# Nanobody design against an Alcanivorax phosphate-binding protein

The target is the phosphate ABC transporter substrate-binding protein from Alcanivorax, possibly a single domain of it.

Target sequence: MKGFKLTFLLIATLMGQPLWADLAVVVGKDALVDNVSTEDLRRLFKGQIRALDGTRVALLDMPEGSSIRDDFYYRLLHKHAAQMRSFRARMIFTGKGAPPRAVSGLSEMKVLLRAGDKVYIGYMDSSQVTPDLRVLMTFP

Starting nanobody, numbered sequentially along the chain: EVQLVESGGGQVETGGSLRLSCQASGSFSSIEEFAWFRQRPGKEREFVATIDSADDSTTYGSSVKGRFTISRDNAKSTVYLQMNSLKPEDTAVYYCYAYKGLKVSWGQGTQVTVSS

Predicted starting complex, target first:
Amino acid sequence: MKGFKLTFLLIATLMGQPLWADLAVVVGKDALVDNVSTEDLRRLFKGQIRALDGTRVALLDMPEGSSIRDDFYYRLLHKHAAQMRSFRARMIFTGKGAPPRAVSGLSEMKVLLRAGDKVYIGYMDSSQVTPDLRVLMTFP
Amino acid sequence: EVQLVESGGGQVETGGSLRLSCQASGSFSSIEEFAWFRQRPGKEREFVATIDSADDSTTYGSSVKGRFTISRDNAKSTVYLQMNSLKPEDTAVYYCYAYKGLKVSWGQGTQVTVSS
């Protein structure tokens, strides 16, 4: 299941397929962020840019060492956890910006996305997205 | 429409305790998530704690974990924030937050001042 936009909170498709945890990159429903390319997201999470189309964004991360965070960075940046730790350490050491804000888990991720006090960008299992959140991109 | 009214703010010495209350008018039982946020002087609003109405699971910001406790009392339509071991850094306006029906509601805030 890949390459097309599904509202796939899909329950059913179980005929011997491996179950994939599709990841969704999400914003609040009313966030002033339009279509975002994969390269824009790569640049954002690498700290190379801090805005999309003039709108400043704030990035959220799942907890360090969590499987969803490791999976996200592998899919987005093709970096395993050790490579990401080294990348973040270098970013901090060279003063090239702050890393994304780590949340304590899914609940804090959703509360911040919904609060709308900033344009937050986060990620979660696609099955956990609710109608008040908007998907920018899905990784199958 | 959910209306949220915070109370219980005030001045307290370092090391002290305070309990904030947030009373919800309207359909308390249909509120899906409650949270507390705060805004410290010169800082942006930050997450403090949340409680999920489905299972009462709680999550805390790292700066308050172990010192603050969020809870609720359905009979009183009230959410609480118990703040222990208070520090001057906890001085802020504290805001109640409720999520219901795809909408967020905010209280007007209550001031907490922790003196040295």
């Amino acid at each position: 299941m890949k390459g097309f936009k599904l509202t796939f909170l899909l329950i059913a498709t179980l005929m011997g397929q491996p179950l994939w945890a599709d990841l969704a990159v999400v914003v609040g429903k009313d966030a002033l962020v339009d279509n975002v390319s994969t390269e824009d997201l790569r640049r954002l999470f690498k700290g190379q840019i801090r805005a999309l189309d003039g709108t400043r964004v704030a990035l959220l991360d799942m907890p360090e060492g969590s499987s969803i965070r490791d999976d996200f960075y592998y899919r987005l940046l093709h970096k395993h956890a050790a490579q990401m730790r080294s990348f973040r350490a270098r970013m901090i050491f060279t003063g090239k910006g702050a890393p994304p804000r780590a949340v304590s888990g899914l609940s804090e991720m959703k509360v911040l996305l919904r609060a709308g006090d900033k344009v937050y960008i986060g990620y979660m299992d696609s099955s956990q997205v609710t109608p008040d959140l908007r998907v920018l991109m899905t990784f199958p | 429409e959910v209306q949220l009214v915070e109370s219980g703010g005030g001045q307290v010495e370092t090391g002290g305790s305070l309990r904030l209350s947030c009373q919800a008018s309207g359909s308390f039982s249909s509120i899906e998530e409650f949270a507390w946020f705060r805004q410290r002087p010169g800082k942006e609003r930050e997450f403090v704690a949340t409680i999920d109405s489905a299972d009462d699971s709680t999550t805390y910001g790292s700066s308050v974990k172990g010192r603050f406790t969020i809870s609720r009392d359905n009979a009183k339509s009230t959410v609480y924030l118990q703040m222990n071991s208070l520090k001057p850094e906890d001085t802020a306006v504290y805001y109640c937050y409720a999520y219901k029906g795809l909408k967020v509601s905010w209280g007007q805030g209550t001031q907490v001042t922790v003196s040295s």

All structures and binding outcomes here come from computer prediction, not from laboratory measurement.

## Mutant 1

Q: What does A35W+V104T do to the starting nanobody, the first reference?

A: The mutant is inferior by the score. In the reference, binder Ala35 (CDR1) grazes target Val111, and binder Val104 (CDR3) packs against target Arg114. The mutant has no reliable pose. Tryptophan may crowd the interface, or threonine may be too polar, but the pairing leaves the cause open.

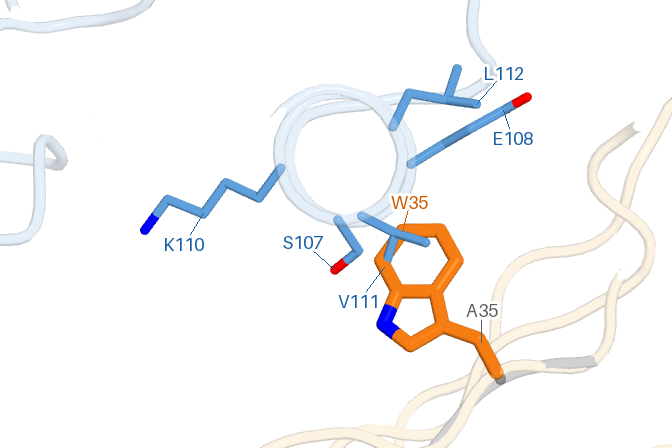
A35W, overlaid on the earlier pose, with the old side chain gray, the new one orange, and target residues including Val111 and Leu112 blue. In every panel, a dashed line is a polar contact in that particular model; the text follows the consensus of the predictions, so the two can differ.

## Mutant 2

Q: How does T59Y+V104D compare?

A: It is inferior to the reference by the score. Binder Thr59 (CDR2) normally rests against target Ser104. With a large ring there and a charge replacing binder Val104, the model cannot place the nanobody confidently. Either swap could be responsible.

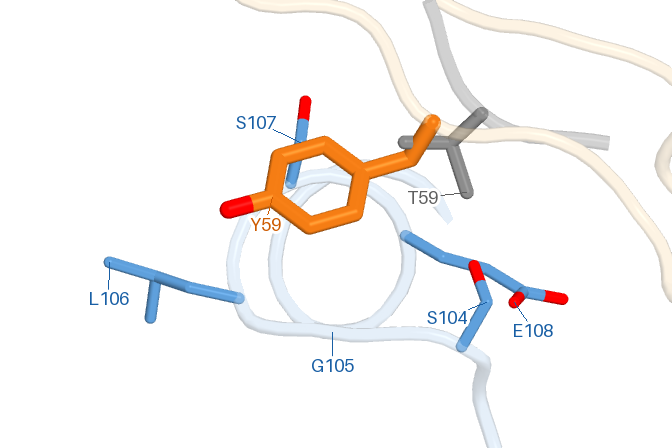
T59Y with target Ser104, Ser107 and Glu108.

## Mutant 3

Q: What follows from E33Q in CDR1?

A: By the score, this mutant is far superior, and it becomes the reference. Binder Glu33 forms a salt bridge with target Arg114. Gln33 instead hydrogen-bonds to Arg114 and to target Ser107, including its backbone. An amide can both donate and accept hydrogen bonds, which may suit this stretch of helix better than a charge that is costly to shield from water.

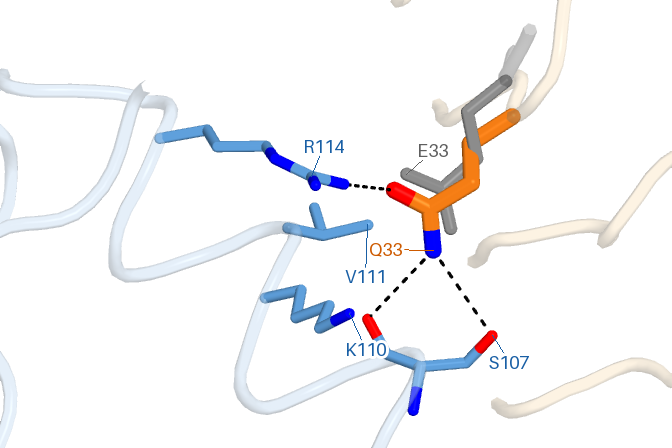
E33Q with target Ser107, Val111 and Arg114.

## Mutant 4

Q: How does Y99S in CDR3 fare?

A: It proves far inferior by the score. Binder Tyr99 packs against target Arg114 and Asp132 and hydrogen-bonds to both. Serine keeps a hydroxyl but lacks the ring and its reach, which probably explains why no dependable pose emerges.

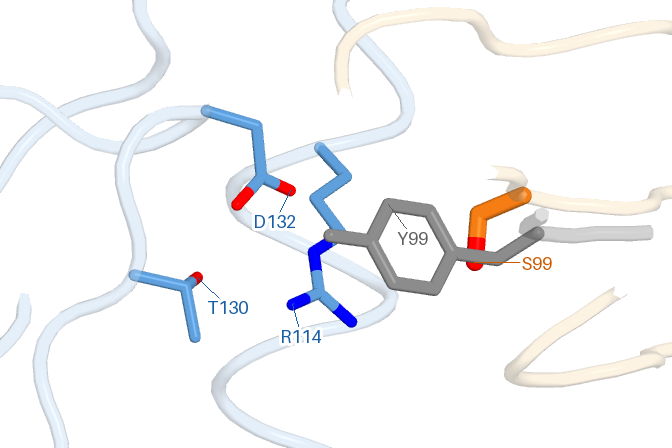
Y99S with target Arg114, Thr130 and Asp132.

## Mutant 5

Q: What is the effect of A54S+Y99F?

A: The mutant is about level by the score, so neither swap is kept. Binder position 54 (CDR2) has no consistent target contact as alanine or serine. Binder Phe99 gives up the tyrosine's hydrogen bonds but still packs against target Arg114 and Asp132. Together with Y99S, this suggests that the ring matters more than the hydroxyl.

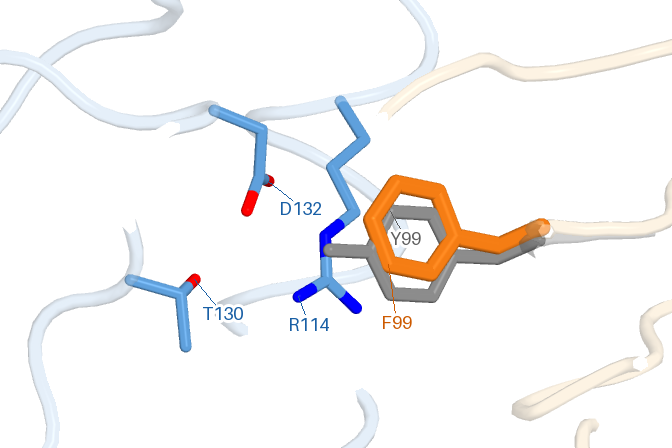
Y99F with target Arg114, Thr130 and Asp132.

## Mutant 6

Q: Where does Y97P+V104Y stand?

A: This CDR3 pair is far inferior by the score. Binder Tyr97 lies against target Val111 and Ala115 and hydrogen-bonds to the Val111 backbone. Proline cannot make that bond and may distort the strand, while tyrosine adds bulk at binder position 104. No convincing pose results, and the two effects cannot be separated.

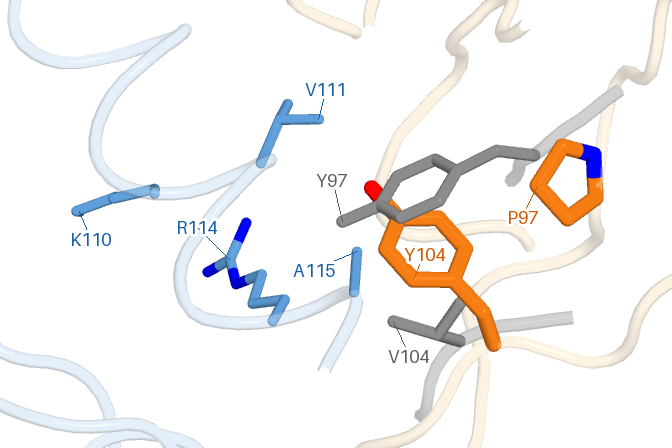
Y97P+V104Y with target Val111, Arg114 and Ala115.

## Mutant 7

Q: What happens with T59V+Y99A?

A: By the score, it is far inferior. In the reference, binder Thr59 touches target Ser104 and Glu108. Valine keeps its shape without the hydroxyl, while alanine removes the binder's ring beside target Arg114 and Asp132. The pose becomes uncertain. Given Y99S, the missing ring could be enough, leaving T59V unresolved.

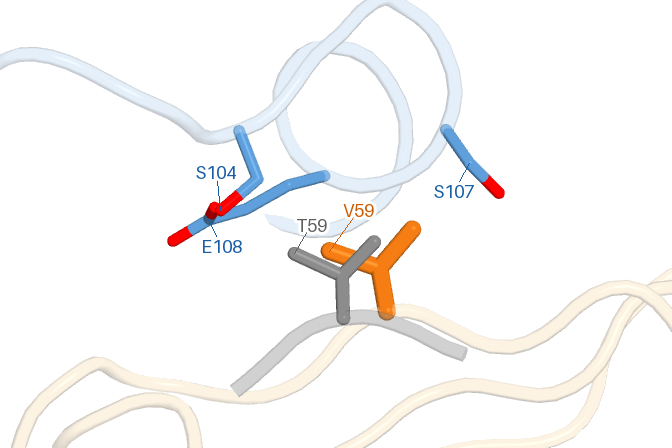
T59V with target Ser104, Ser107 and Glu108.

## Mutant 8

Q: How does Q33D perform?

A: The swap is inferior by the score. Binder Asp33 forms a salt bridge with target Arg114 but lacks glutamine's hydrogen bonds to target Ser107. Both acidic residues make this bridge and both trail glutamine, so bonding to Ser107 appears more useful than pairing charges.

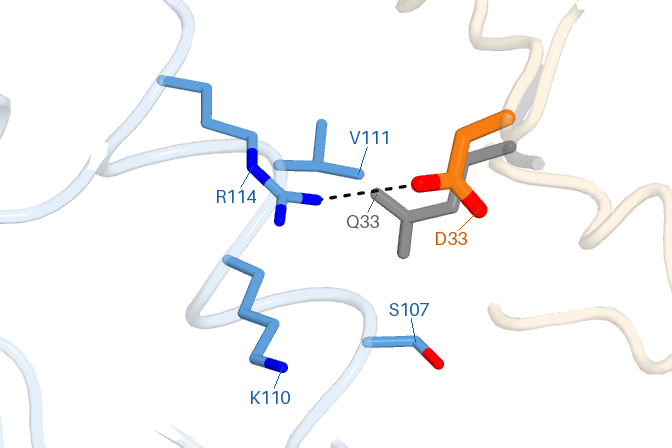
Q33D with target Ser107, Val111 and Arg114.

## Mutant 9

Q: What does V104Q do?

A: This mutant comes out far inferior by the score. Binder Val104 offers target Arg114 a compact nonpolar surface, and with the longer, polar glutamine the model finds no trustworthy pose. Although arginine ends in a charge, its hydrocarbon stem may favor a snug hydrophobic neighbor.

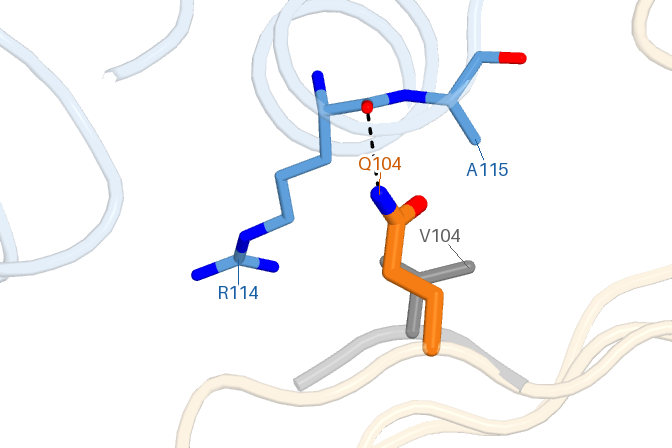
V104Q with target Arg114 and Ala115.

## Mutant 10

Q: What comes of Y99E?

A: It is far inferior to the reference by the score, and its placement is uncertain. Glutamate could in principle pair with target Arg114, but it removes binder Tyr99's ring and brings negative charge near target Asp132. The lost ring, shared with the serine and alanine mutants, is the simplest explanation.

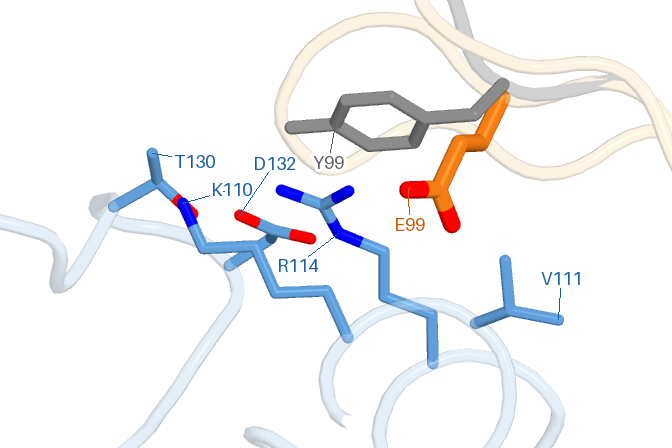
Y99E, overlaid on the earlier pose, with target Arg114, Thr130 and Asp132.

## Mutant 11

Q: How does F34V+D52L measure up?

A: The pair is superior by the score, and both swaps join E33Q in the new reference. Binder position 34 (CDR1) makes no lasting target contact before or after. In CDR2, binder Asp52 hydrogen-bonds to target Ser107, whereas Leu52 only brushes it. Binder Thr59 also loses its contact with target Ser104.

These contacts do not explain the gain. Removing a charge near target Glu108 might help, as might repacking within the nanobody, but neither swap is tested alone.

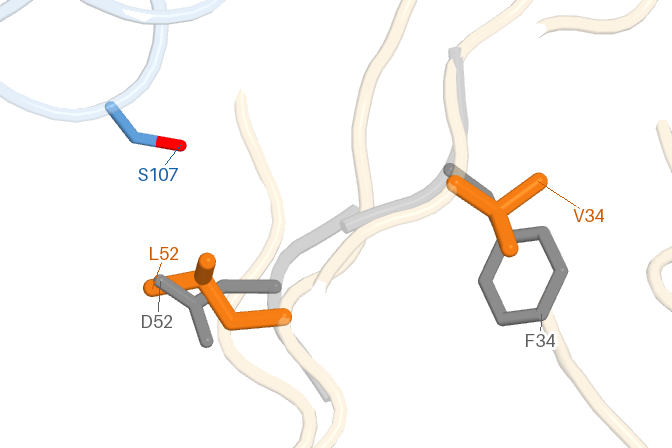
F34V+D52L with target Ser107.

## Mutant 12

Q: What is the result of T50L in CDR2?

A: By the score, the mutant is far inferior. Binder Thr50 packs against target Val111, and leucine reaches target Ser107 as well. However, binder Ala35 loses contact with Val111, and binder Tyr97 loses its hydrogen bond to that residue's backbone. The larger side chain seems to push the helix out of its close fit.

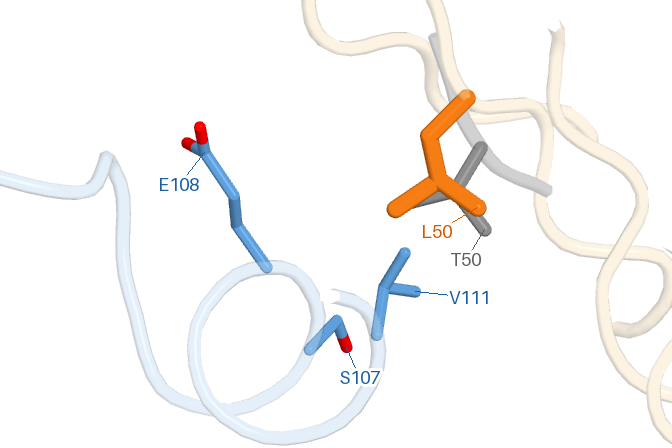
T50L with target Ser107, Glu108 and Val111.

## Mutant 13

Q: How does T50F compare with the reference?

A: It is far inferior by the score. Binder Phe50 touches target Ser107, Glu108 and Val111, and binder Phe47 gains a contact with target Leu112. Yet binder Ala35 again parts from Val111. Both larger residues at position 50 add contacts while losing this one, suggesting that the fit around Val111 outweighs extra contact.

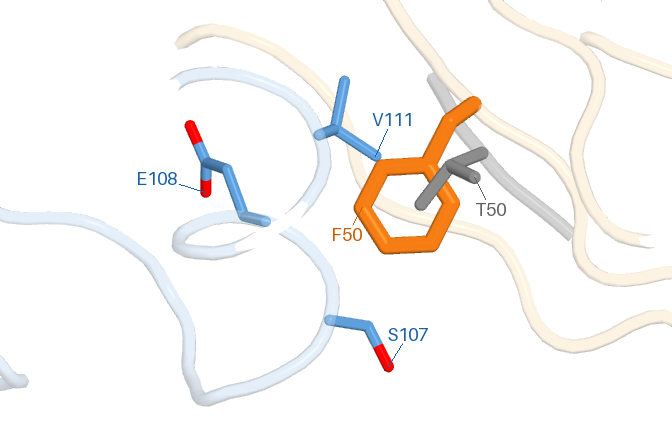
T50F with target Ser107, Glu108 and Val111.

## Mutant 14

Q: What does Y97V do to the design?

A: The swap leaves it far inferior by the score, with no reliable pose. Valine lacks both the broad ring that binder Tyr97 lays against target Val111 and Ala115 and the hydroxyl for bonding to the Val111 backbone. Tyrosine evidently matters here, though the shares of ring and hydroxyl remain unknown.

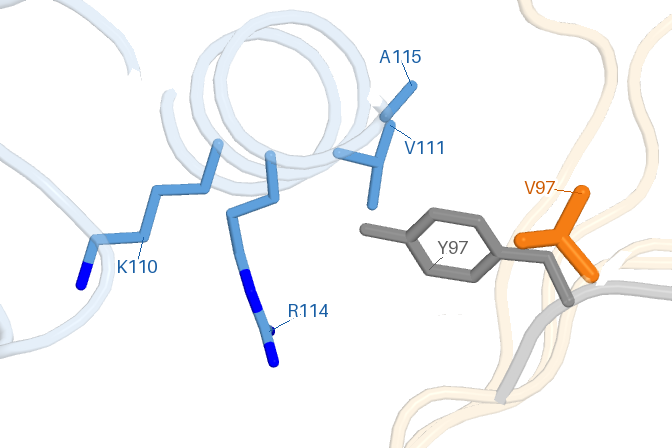
Y97V with target Val111, Arg114 and Ala115.

## Mutant 15

Q: How does L52Y+Y99Q turn out?

A: This mutant is far inferior by the score. A bulky ring replaces binder Leu52 at the edge of target Ser107, while binder position 99 loses its ring against target Arg114 and Asp132. The model settles on no clear pose. The result fits the other nonaromatic swaps at 99, so it says little about Tyr52.

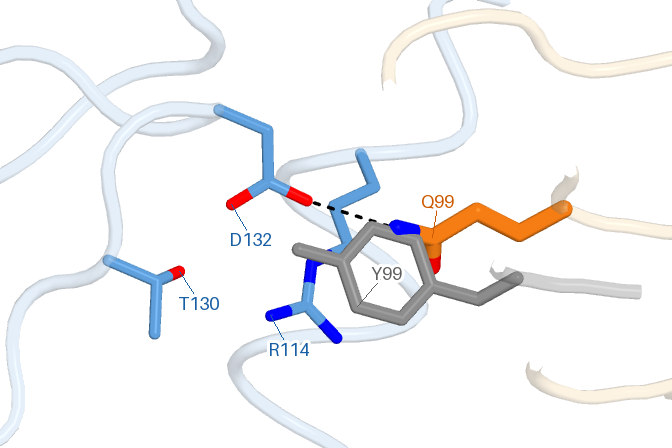
Y99Q with target Arg114, Thr130 and Asp132.

## Mutant 16

Q: What is the outcome of V104M?

A: By the score, it is far inferior. Methionine is nonpolar like binder Val104, which packs against target Arg114, yet the pose becomes unreliable. Hydrophobicity alone therefore seems insufficient. Valine's short, branched shape may matter too, whether for fitting the target or for supporting CDR3.

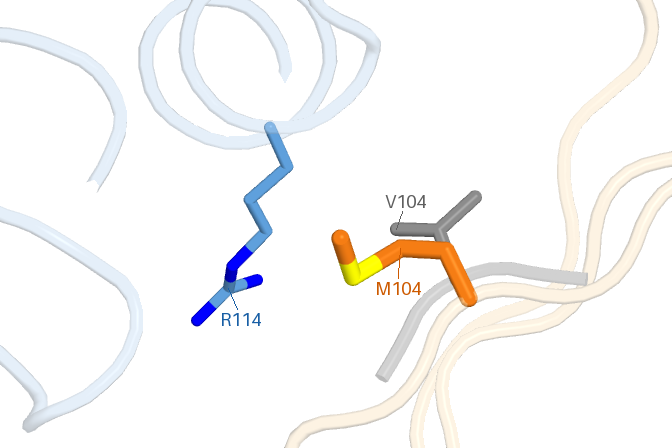
V104M with target Arg114.

## Mutant 17

Q: Where does L52F land?

A: It lands far inferior by the score, without a credible pose. Binder Leu52 only skims target Ser107, so that contact hardly explains the loss. A rigid ring may crowd the target or nearby binder loops, which would also fit the mutant containing Tyr52.

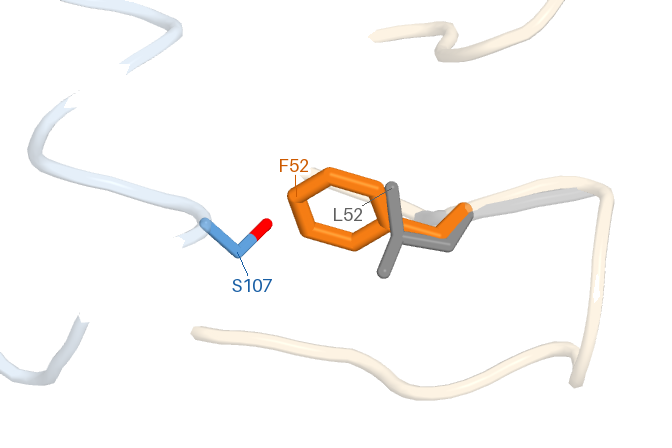
L52F, overlaid on the earlier pose, with target Ser107.

## The final design and what the target wants

The best design is mutant 11, carrying E33Q+F34V+D52L. It is far superior to the start by the score, and its interface is predicted with confidence.

Final sequence: EVQLVESGGGQVETGGSLRLSCQASGSFSSIEQVAWFRQRPGKEREFVATILSADDSTTYGSSVKGRFTISRDNAKSTVYLQMNSLKPEDTAVYYCYAYKGLKVSWGQGTQVTVSS

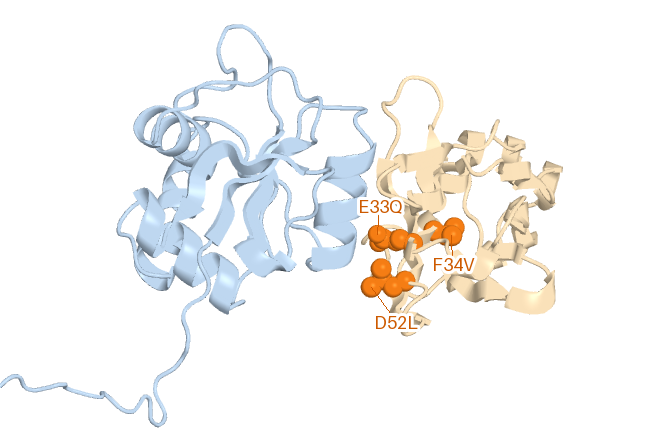
The whole final complex, with the target pale blue, the binder pale orange, and side chains that differ from the start as orange spheres.

The predictions favor a close fit around the target helix running from Ser107 to Ala115. Target Val111 is its center, surrounded by binder Gln33, Ala35, Phe37, Phe47, Thr50 and Tyr97. Position 33 does best with a neutral amide, which in the final model hydrogen-bonds to target Ser107. Position 50 favors a small side chain, and position 97 favors tyrosine.

Beside target Arg114, the predictions favor compact valine at binder position 104 and an aromatic ring at 99, which also meets target Asp132. Tyrosine and phenylalanine both appear acceptable at 99. Binder Val34 and Leu52 are supported only as a pair.

Other modelled contacts are never tested by a swap. Binder Phe37 and Trp106 cover target Ala115, binder Leu102 meets target Pro131 and Asp132, and binder Glu44 forms a salt bridge with target Lys118.

For predicted binding, avoid acids at binder position 33, bulk at 50, aromatic rings at 52, loss of the ring at 97 or 99, and longer side chains at 104. Against this target, a new salt bridge or extra contact is no guarantee of a better design.